Interviewer: The target is long-chain-fatty-acid--CoA ligase from Mesangiospermae: MVPHSDIGEWQPDGTMKIIDRKKNIFKLSQGEYVAVEVLESAYAQSQLAASVWVYGNSFESFLVAVVVPEKQAIEDWAALNGKSGDYAELCNDPKARRYIQDELNQTGKKLGLRGFEMLRAVHLEPVPFSIDKDLITPTFKLKRPQLLKHYKDRVDQLYKDAKMGTAQ

The starting minibinder is: QIDYGLRGARRMYDRTMALFDEEVQEALRQKAARLLRFLRLNAGDSPEKLHNQKVLYNQLRELLETAVKNYPVYLKEKAAAEQ

Predicted structure:
């Protein structure tokens, strides 16, 4: 039985690839299936993240994310590590970015997420996702096409940077 | 004087949740449960726990205040969908 909520695609080998946009399930380039809503729920259990939007696509072998941190958690980390700057400046700090990324991946690992479900790169967004920017619904559901449109250049850069870091 | 502990947070949560219909309450329940669970884990009088209680209380307040701000938009969208 093919699970469906919306759409399936037949492949050249006669199998069916399930594309379920309502559940936001897709297949990475190496063939592993990803359910981004499940990952976002897992990563949101971290004390460091207020919101997480996980992005991937069928041409990439790994995931990236845009993360709205818990503001006080980043400020407390900054104080402990001798970092100065306002919240927006701290979100641009590579050490803050690595701290958040590592903590989210540790949270995911503790919850049983697999290696291909880990975040390879993150962007720290100081401004909460909002209805005014058409990024969430009034009930806090992510508007994924609008998020991609809004963050397209950032997502492209995340993939580029992650590939360069891996190649270097 | 604000009670930043779990009891004060639950009062704020309960009062605010009463403003919303069941759909919005359900959307908020999971998000708030995380913060209330962390408040329970930080019960106590040590300086670290008192700091954490204040932080968590304020995060819950911000979540609830955002929901209050969003509720008129939700009601308009719900009414339009029922046309």
């Amino acid at each position: 039985m093919v699970p469906h909520s919306d759409i399936g695609e037949w492949q050249p080998d006669g199998t069916m690839k399930i594309i379920d946009r309502k559940k936001n399930i897709f297949k990475l380039s190496q063939g592993e299936y990803v359910a981004v809503e499940v990952l976002e729920s897992a990563y949101a259990q971290s004390q460091l993240a207020a919101s997480v939007w996980v992005y991937g696509n069928s041409f990439e072998s790994f995931l990236v994310a845009v993360v709205v941190p818990e503001k006080q958690a980043i400020e407390d980390w900054a104080a402990l590590n001798g970092k100065s700057g306002d919240y927006a400046e701290l979100c641009n700090d590579p050490k803050a970015r690595r701290y958040i990324q590592d903590e989210l991946n540790q949270t995911g690992k503790k919850l049983g997420l697999r290696g291909f479900e880990m975040l390879r790169a993150v962007h720290l967004e100081p401004v909460p996702f909002s209805i005014d920017k058409d990024l969430i619904t009034p009930t806090f559901k992510l508007k994924r096409p609008q998020l991609l449109k809004h963050y397209k250049d950032r997502v492209d850069q995340l993939y580029k940077d992650a590939k360069m870091g891996t190649a270097q | 004087q604000i009670d930043y502990g779990l009891r004060g947070a639950r009062r704020m949560y309960d009062r605010t949740m009463a403003l919303f219909d069941e759909e919005v309450q359900e959307a908020l329940r999971q998000k708030a449960a995380r913060l209330l669970r962390f408040l329970r884990l930080n019960a106590g009088d040590s300086p670290e726990k008192l700091h954490n209680q204040k932080v968590l209380y304020n995060q819950l307040r911000e979540l609830l205040e955002t929901a209050v701000k969003n509720y008129p938009v939700y009601l308009k969208e719900k009414a339009a969908a029922e046309q």

Designer: All structures and binding effects here are computed predictions, not measurements.

Interviewer: The first step swaps binder Phe38 to Val and Leu63 to Gln. The old residues rest against target Gln47 and Phe140, respectively. In which direction does the pair push predicted binding?

Designer: Steeply downward, with no reliable placement on the target. Valine may fall short of Gln47, and polar glutamine may suit Phe140's ring poorly, but the two effects can't be separated.

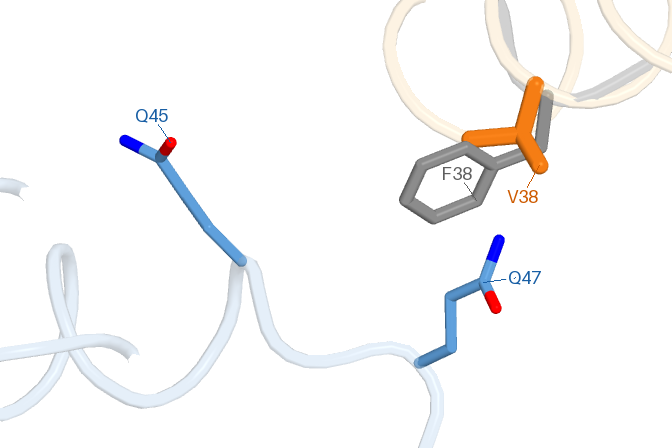
Binder Phe38 to Val is overlaid on the earlier pose near target Gln45 and Gln47, with the old side chain gray, the new orange and target residues blue. Throughout, dashed lines are the polar contacts of just the one model drawn; the description keeps to bonds found in a majority of the models.

Interviewer: Binder Val24 grazes target Thr139, and Leu63 meets target Phe140. Does Val24 to Ser with Leu63 to Phe improve modelled binding, or is it a liability?

Designer: It's a large liability, and the binder's position becomes uncertain. Phenylalanine keeps position 63 hydrophobic but might crowd Phe140, while serine gives up nonpolar surface. Either could be responsible.

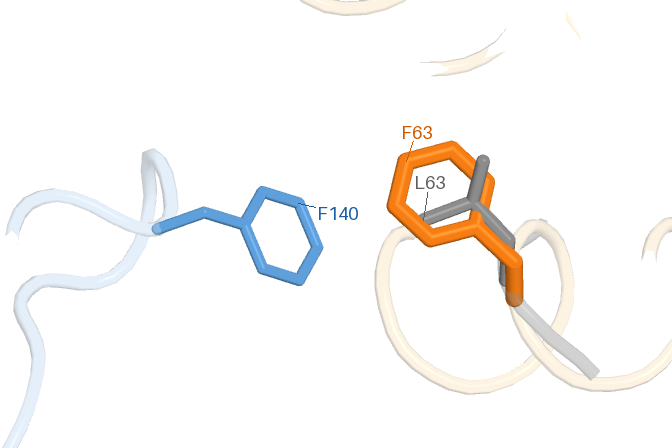
Binder Leu63 to Phe is overlaid on the earlier pose beside target Phe140.

Interviewer: Tyr74, on the binder's third helix, lies against target Pro138 and Thr139. Is predicted binding gained or reduced with Tyr74 to Ala?

Designer: Greatly reduced, leaving no convincing complex. The aromatic ring probably covers this target loop in a way that alanine's methyl group cannot.

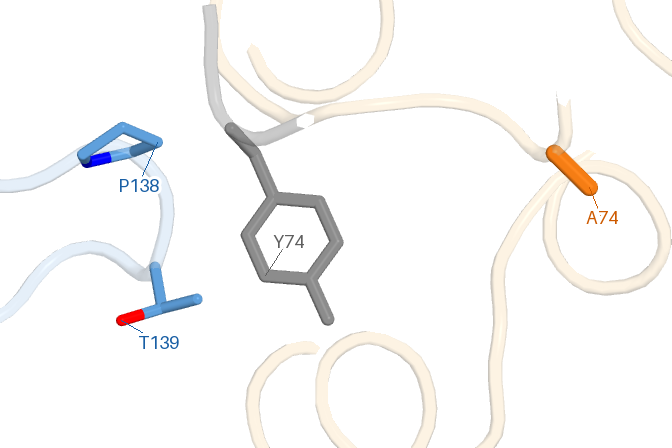
Binder Tyr74 to Ala is overlaid on the earlier pose beside target Pro138 and Thr139.

Interviewer: Glu23, on the binder's second helix, only brushes target Thr139. Which way does Glu23 to Leu push computed binding?

Designer: Far downward, with no dependable pose. So faint a contact doesn't explain so large a loss.

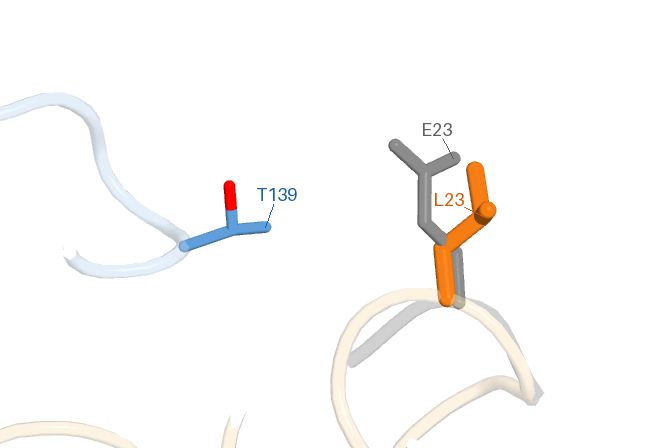
Binder Glu23 to Leu is overlaid on the earlier pose near target Thr139.

Interviewer: Next is binder Val24 to Asn alone, at the fringe of target Thr139. Is it expected to improve binding, or be a liability?

Designer: A severe liability, and the docking becomes unclear. A polar amide may be a poor replacement for valine's hydrophobic surface here.

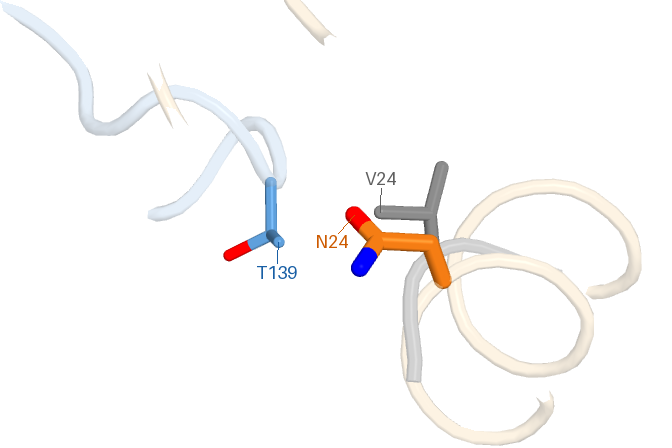
Binder Val24 to Asn is overlaid on the earlier pose near target Thr139.

Interviewer: Binder Arg34 hydrogen-bonds to the target backbone at Ala44 and Ser46, leans on Gln45 and forms a salt bridge with target Glu70. Binder Asn70 contacts target Ile131 and Pro138. Is modelled binding gained or reduced with Arg34 to Ser plus Asn70 to Ile?

Designer: Sharply reduced, without a trustworthy pose. Short, uncharged serine probably can't sustain arginine's network, though the isoleucine may also contribute.

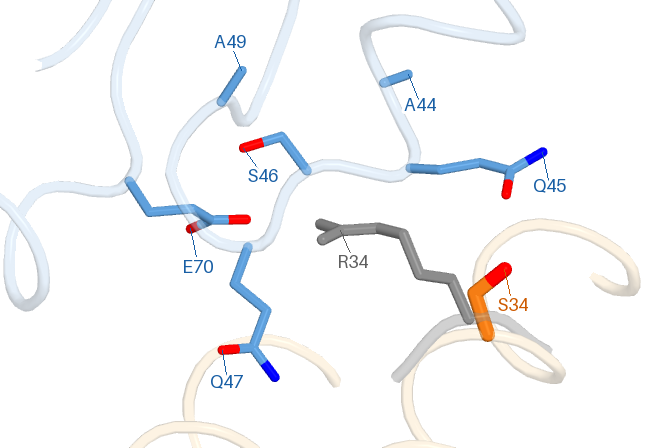
Binder Arg34 to Ser is overlaid on the earlier pose among target Ala44, Gln45, Ser46 and Glu70.

Interviewer: Gln59, on the binder's third helix, touches target Glu70 and hydrogen-bonds to it. In which direction does Gln59 to His push predicted binding?

Designer: Strongly downward, and no clear arrangement emerges. A rigid ring may be unable to place a hydrogen-bond donor where flexible glutamine does.

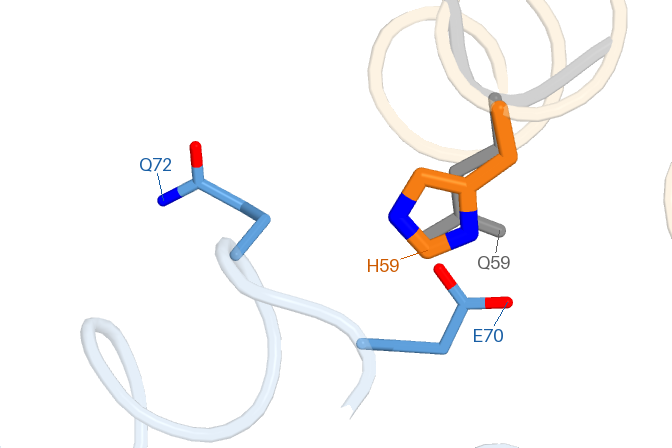
Binder Gln59 to His is overlaid on the earlier pose near target Glu70 and Gln72.

Interviewer: Binder Lys31 lies against target Phe140, and binder Val55 against target Gln72. Does Lys31 to Ile with Val55 to Ser improve computed binding, or is it a liability?

Designer: It's a major liability, leaving the new contacts uncertain. Branched isoleucine may not follow the ring as lysine's long chain does, and serine offers Gln72 less surface. Neither swap is isolated.

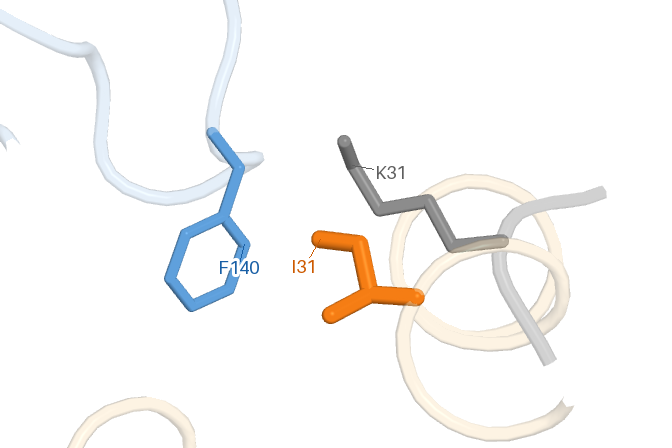
Binder Lys31 to Ile is shown beside target Phe140.

Interviewer: Now binder Val24 to His comes with Lys31 to Asn, changing the light touch on target Thr139 and the contact with target Phe140. Is predicted binding gained or reduced?

Designer: Heavily reduced, with no credible placement. Both swaps trade aliphatic surface for polar groups, which might be the cost. The starting design remains the running best.

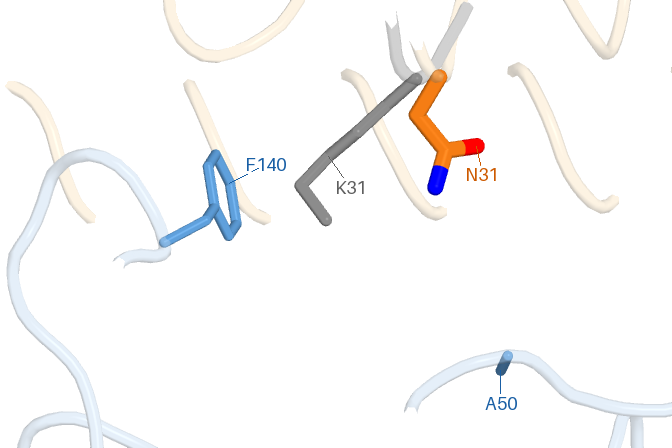
Binder Lys31 to Asn is overlaid on the earlier pose near target Ala50 and Phe140.

Interviewer: Binder Arg34 reaches from the second helix to target Ala44, Gln45, Ser46 and Glu70. Which way does Arg34 to Lys push modelled binding?

Designer: Strongly upward, giving a new running best. Lysine keeps the Gln45 contact and both backbone hydrogen bonds, and adds another to the backbone of target Ala49, although the Glu70 salt bridge is absent in this model. Its compact, charged tip probably fits among the carbonyl oxygens better than arginine's flat group, with a reach that serine lacks.

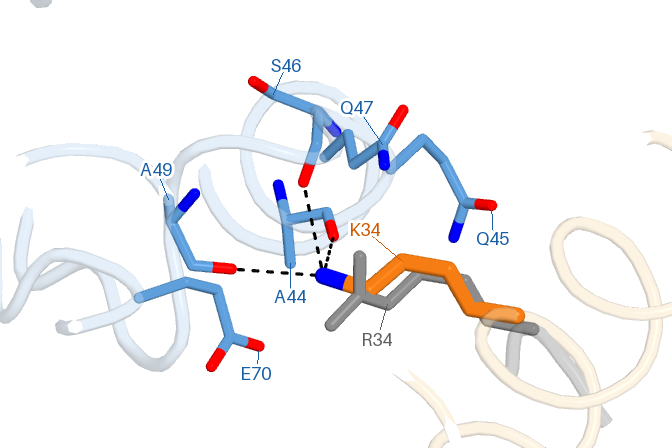
Binder Arg34 to Lys is shown among target Ala44, Gln45, Ser46, Ala49 and Glu70.

Interviewer: Binder Lys69 skims target Asp132, while binder Asn70 sits against target Ile131 and Pro138. With Lys34 kept, does Lys69 to His plus Asn70 to Phe improve predicted binding, or is it a liability?

Designer: It's a serious liability, and the pose is unresolved. Phenylalanine may be too bulky beside Pro138, or losing a positive charge near Asp132 may matter.

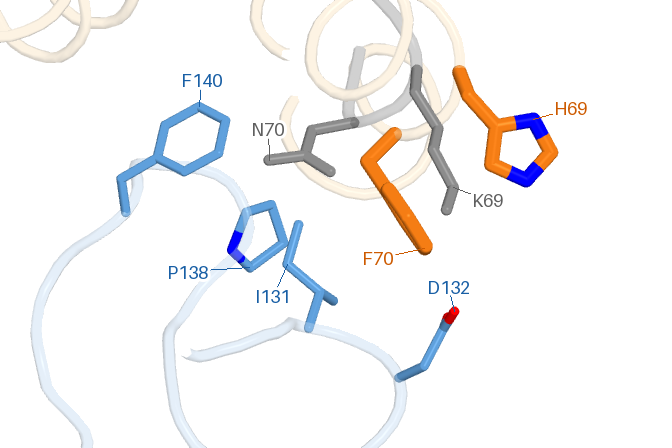
Binder Asn70 to Phe and Lys69 to His are shown near target Ile131, Asp132, Pro138 and Phe140.

Interviewer: In the running best, Val73 on the binder's third helix touches target Ile131 and Pro138. Is computed binding gained or reduced with Val73 to Met?

Designer: Reduced, so valine stays. Methionine retains Pro138 but loses Ile131, suggesting that a compact, branched side chain fits between them better.

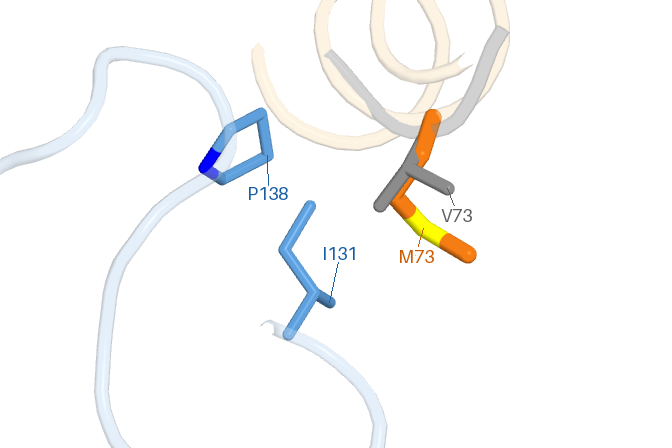
Binder Val73 to Met is shown beside target Ile131 and Pro138.

Interviewer: Binder Val24 just reaches target Thr139, and binder His51 hydrogen-bonds to target Asp76. In which direction do Val24 to Phe and His51 to Arg push predicted binding?

Designer: Upward, and both join the running best. Phe24 settles against Thr139, Arg51 forms a salt bridge with Asp76, and binder Asn70 gains a hydrogen bond to the backbone of target Pro138. Fuller hydrophobic contact and charge pairing both plausibly help, but neither swap can take the credit alone.

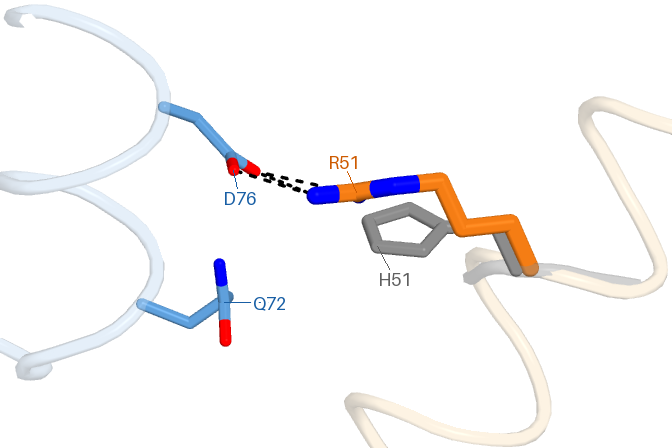
Binder His51 to Arg is shown near target Gln72 and Asp76, with the old binder overlaid on the new pose.

Interviewer: Leu28, on the binder's second helix, presses against target Phe140. Does Leu28 to Val improve modelled binding, or is it a liability?

Designer: It improves it, and valine is carried forward. It only grazes Phe140, so the contacts don't explain the gain. Perhaps a smaller side chain lets its neighbors settle around the ring.

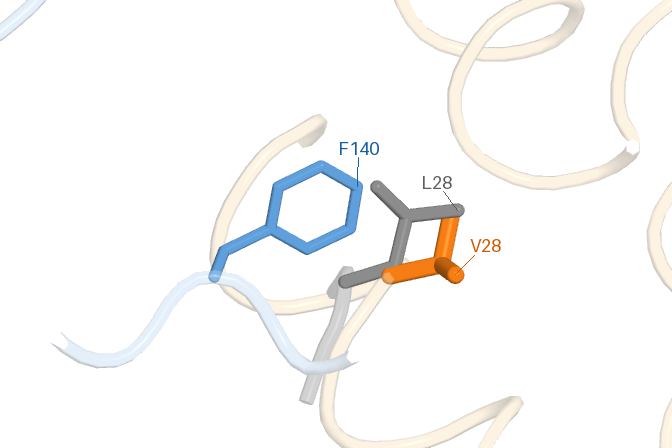
Binder Leu28 to Val is shown beside target Phe140.

Interviewer: Binder Asn70 now touches target Ile131 and Pro138 and hydrogen-bonds to the proline's backbone. Is predicted binding gained or reduced with Asn70 to Ile alone?

Designer: Greatly reduced, with no reliable bound arrangement. Isoleucine's side chain can't donate that hydrogen bond. A preference for a small, polar residue would also fit the earlier paired swaps to isoleucine and phenylalanine.

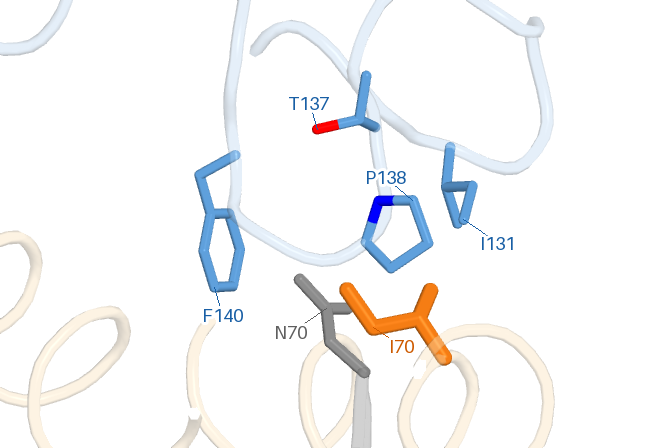
Binder Asn70 to Ile is shown among target Ile131, Thr137, Pro138 and Phe140.

Interviewer: Binder Phe38 rests on target Gln47, and binder Gln59 hydrogen-bonds to target Glu70. Which way do Phe38 to Thr and Gln59 to Trp push computed binding?

Designer: Downward, so neither is kept. Threonine scarcely reaches Gln47, and tryptophan lies against target Glu70 and Gln72 without the hydrogen bond. Binder Arg51 also loses its salt bridge to target Asp76, and binder Thr66 its contact with target Phe140, suggesting that the pair shifts the third helix.

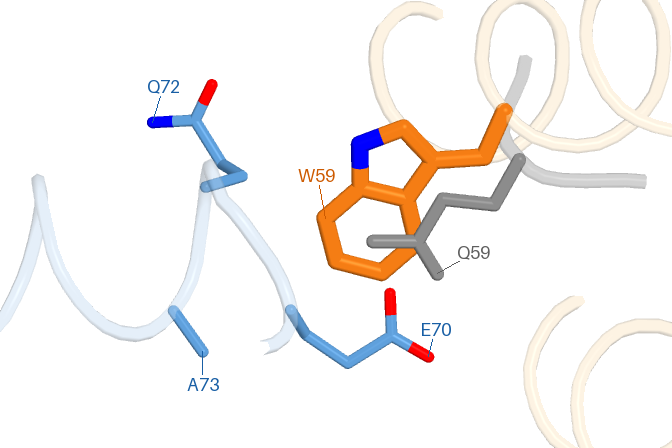
Binder Gln59 to Trp is shown near target Glu70, Gln72 and Ala73.

Interviewer: Which design ranks best overall?

Designer: The one carrying Val24 to Phe, Leu28 to Val, Arg34 to Lys and His51 to Arg. It is predicted to bind far better than the start, with a confidently modelled interface.

Its sequence is: QIDYGLRGARRMYDRTMALFDEEFQEAVRQKAAKLLRFLRLNAGDSPEKLRNQKVLYNQLRELLETAVKNYPVYLKEKAAAEQ

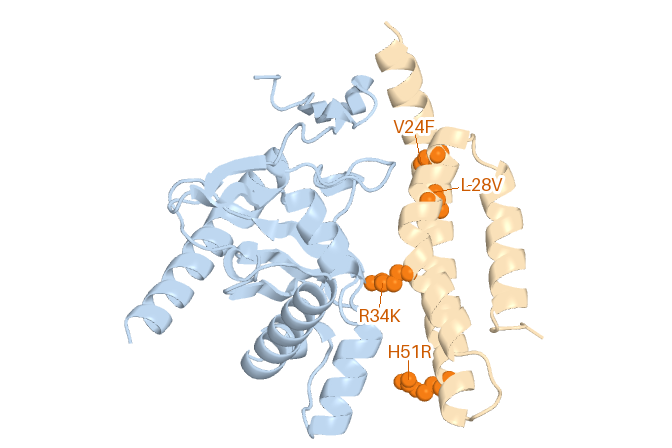
The final complex shows the target in pale blue and the binder in pale orange, with side chains that differ from the start as orange spheres.

Interviewer: What does this target want from a binder?

Designer: The predictions favor well-fitted nonpolar surface around the target loop from Pro138 to Phe140. Binder Tyr74 and Val73 cover the proline, Phe24 and Ala27 meet Thr139, and Lys31, Leu63 and Thr66 surround Phe140. Binder position 28 does better with valine than leucine, and position 70 favors asparagine, whose amide bonds to the loop's backbone.

Elsewhere they favor precise polar partners. Binder Lys34 bonds to the target backbone at Ala44, Ser46 and Ala49 and, in the final model, pairs with target Glu70. Binder Gln59 also bonds to Glu70, Arg37 to target Gln45, and Arg51 pairs with target Asp76, while binder Phe38 and Val55 cover target Gln47 and Gln72.

On the binder, they argue against stripping the ring from Tyr74, placing rings at 59, or using leucine at 23, asparagine at 24, hydrophobic residues at 70 or methionine at 73.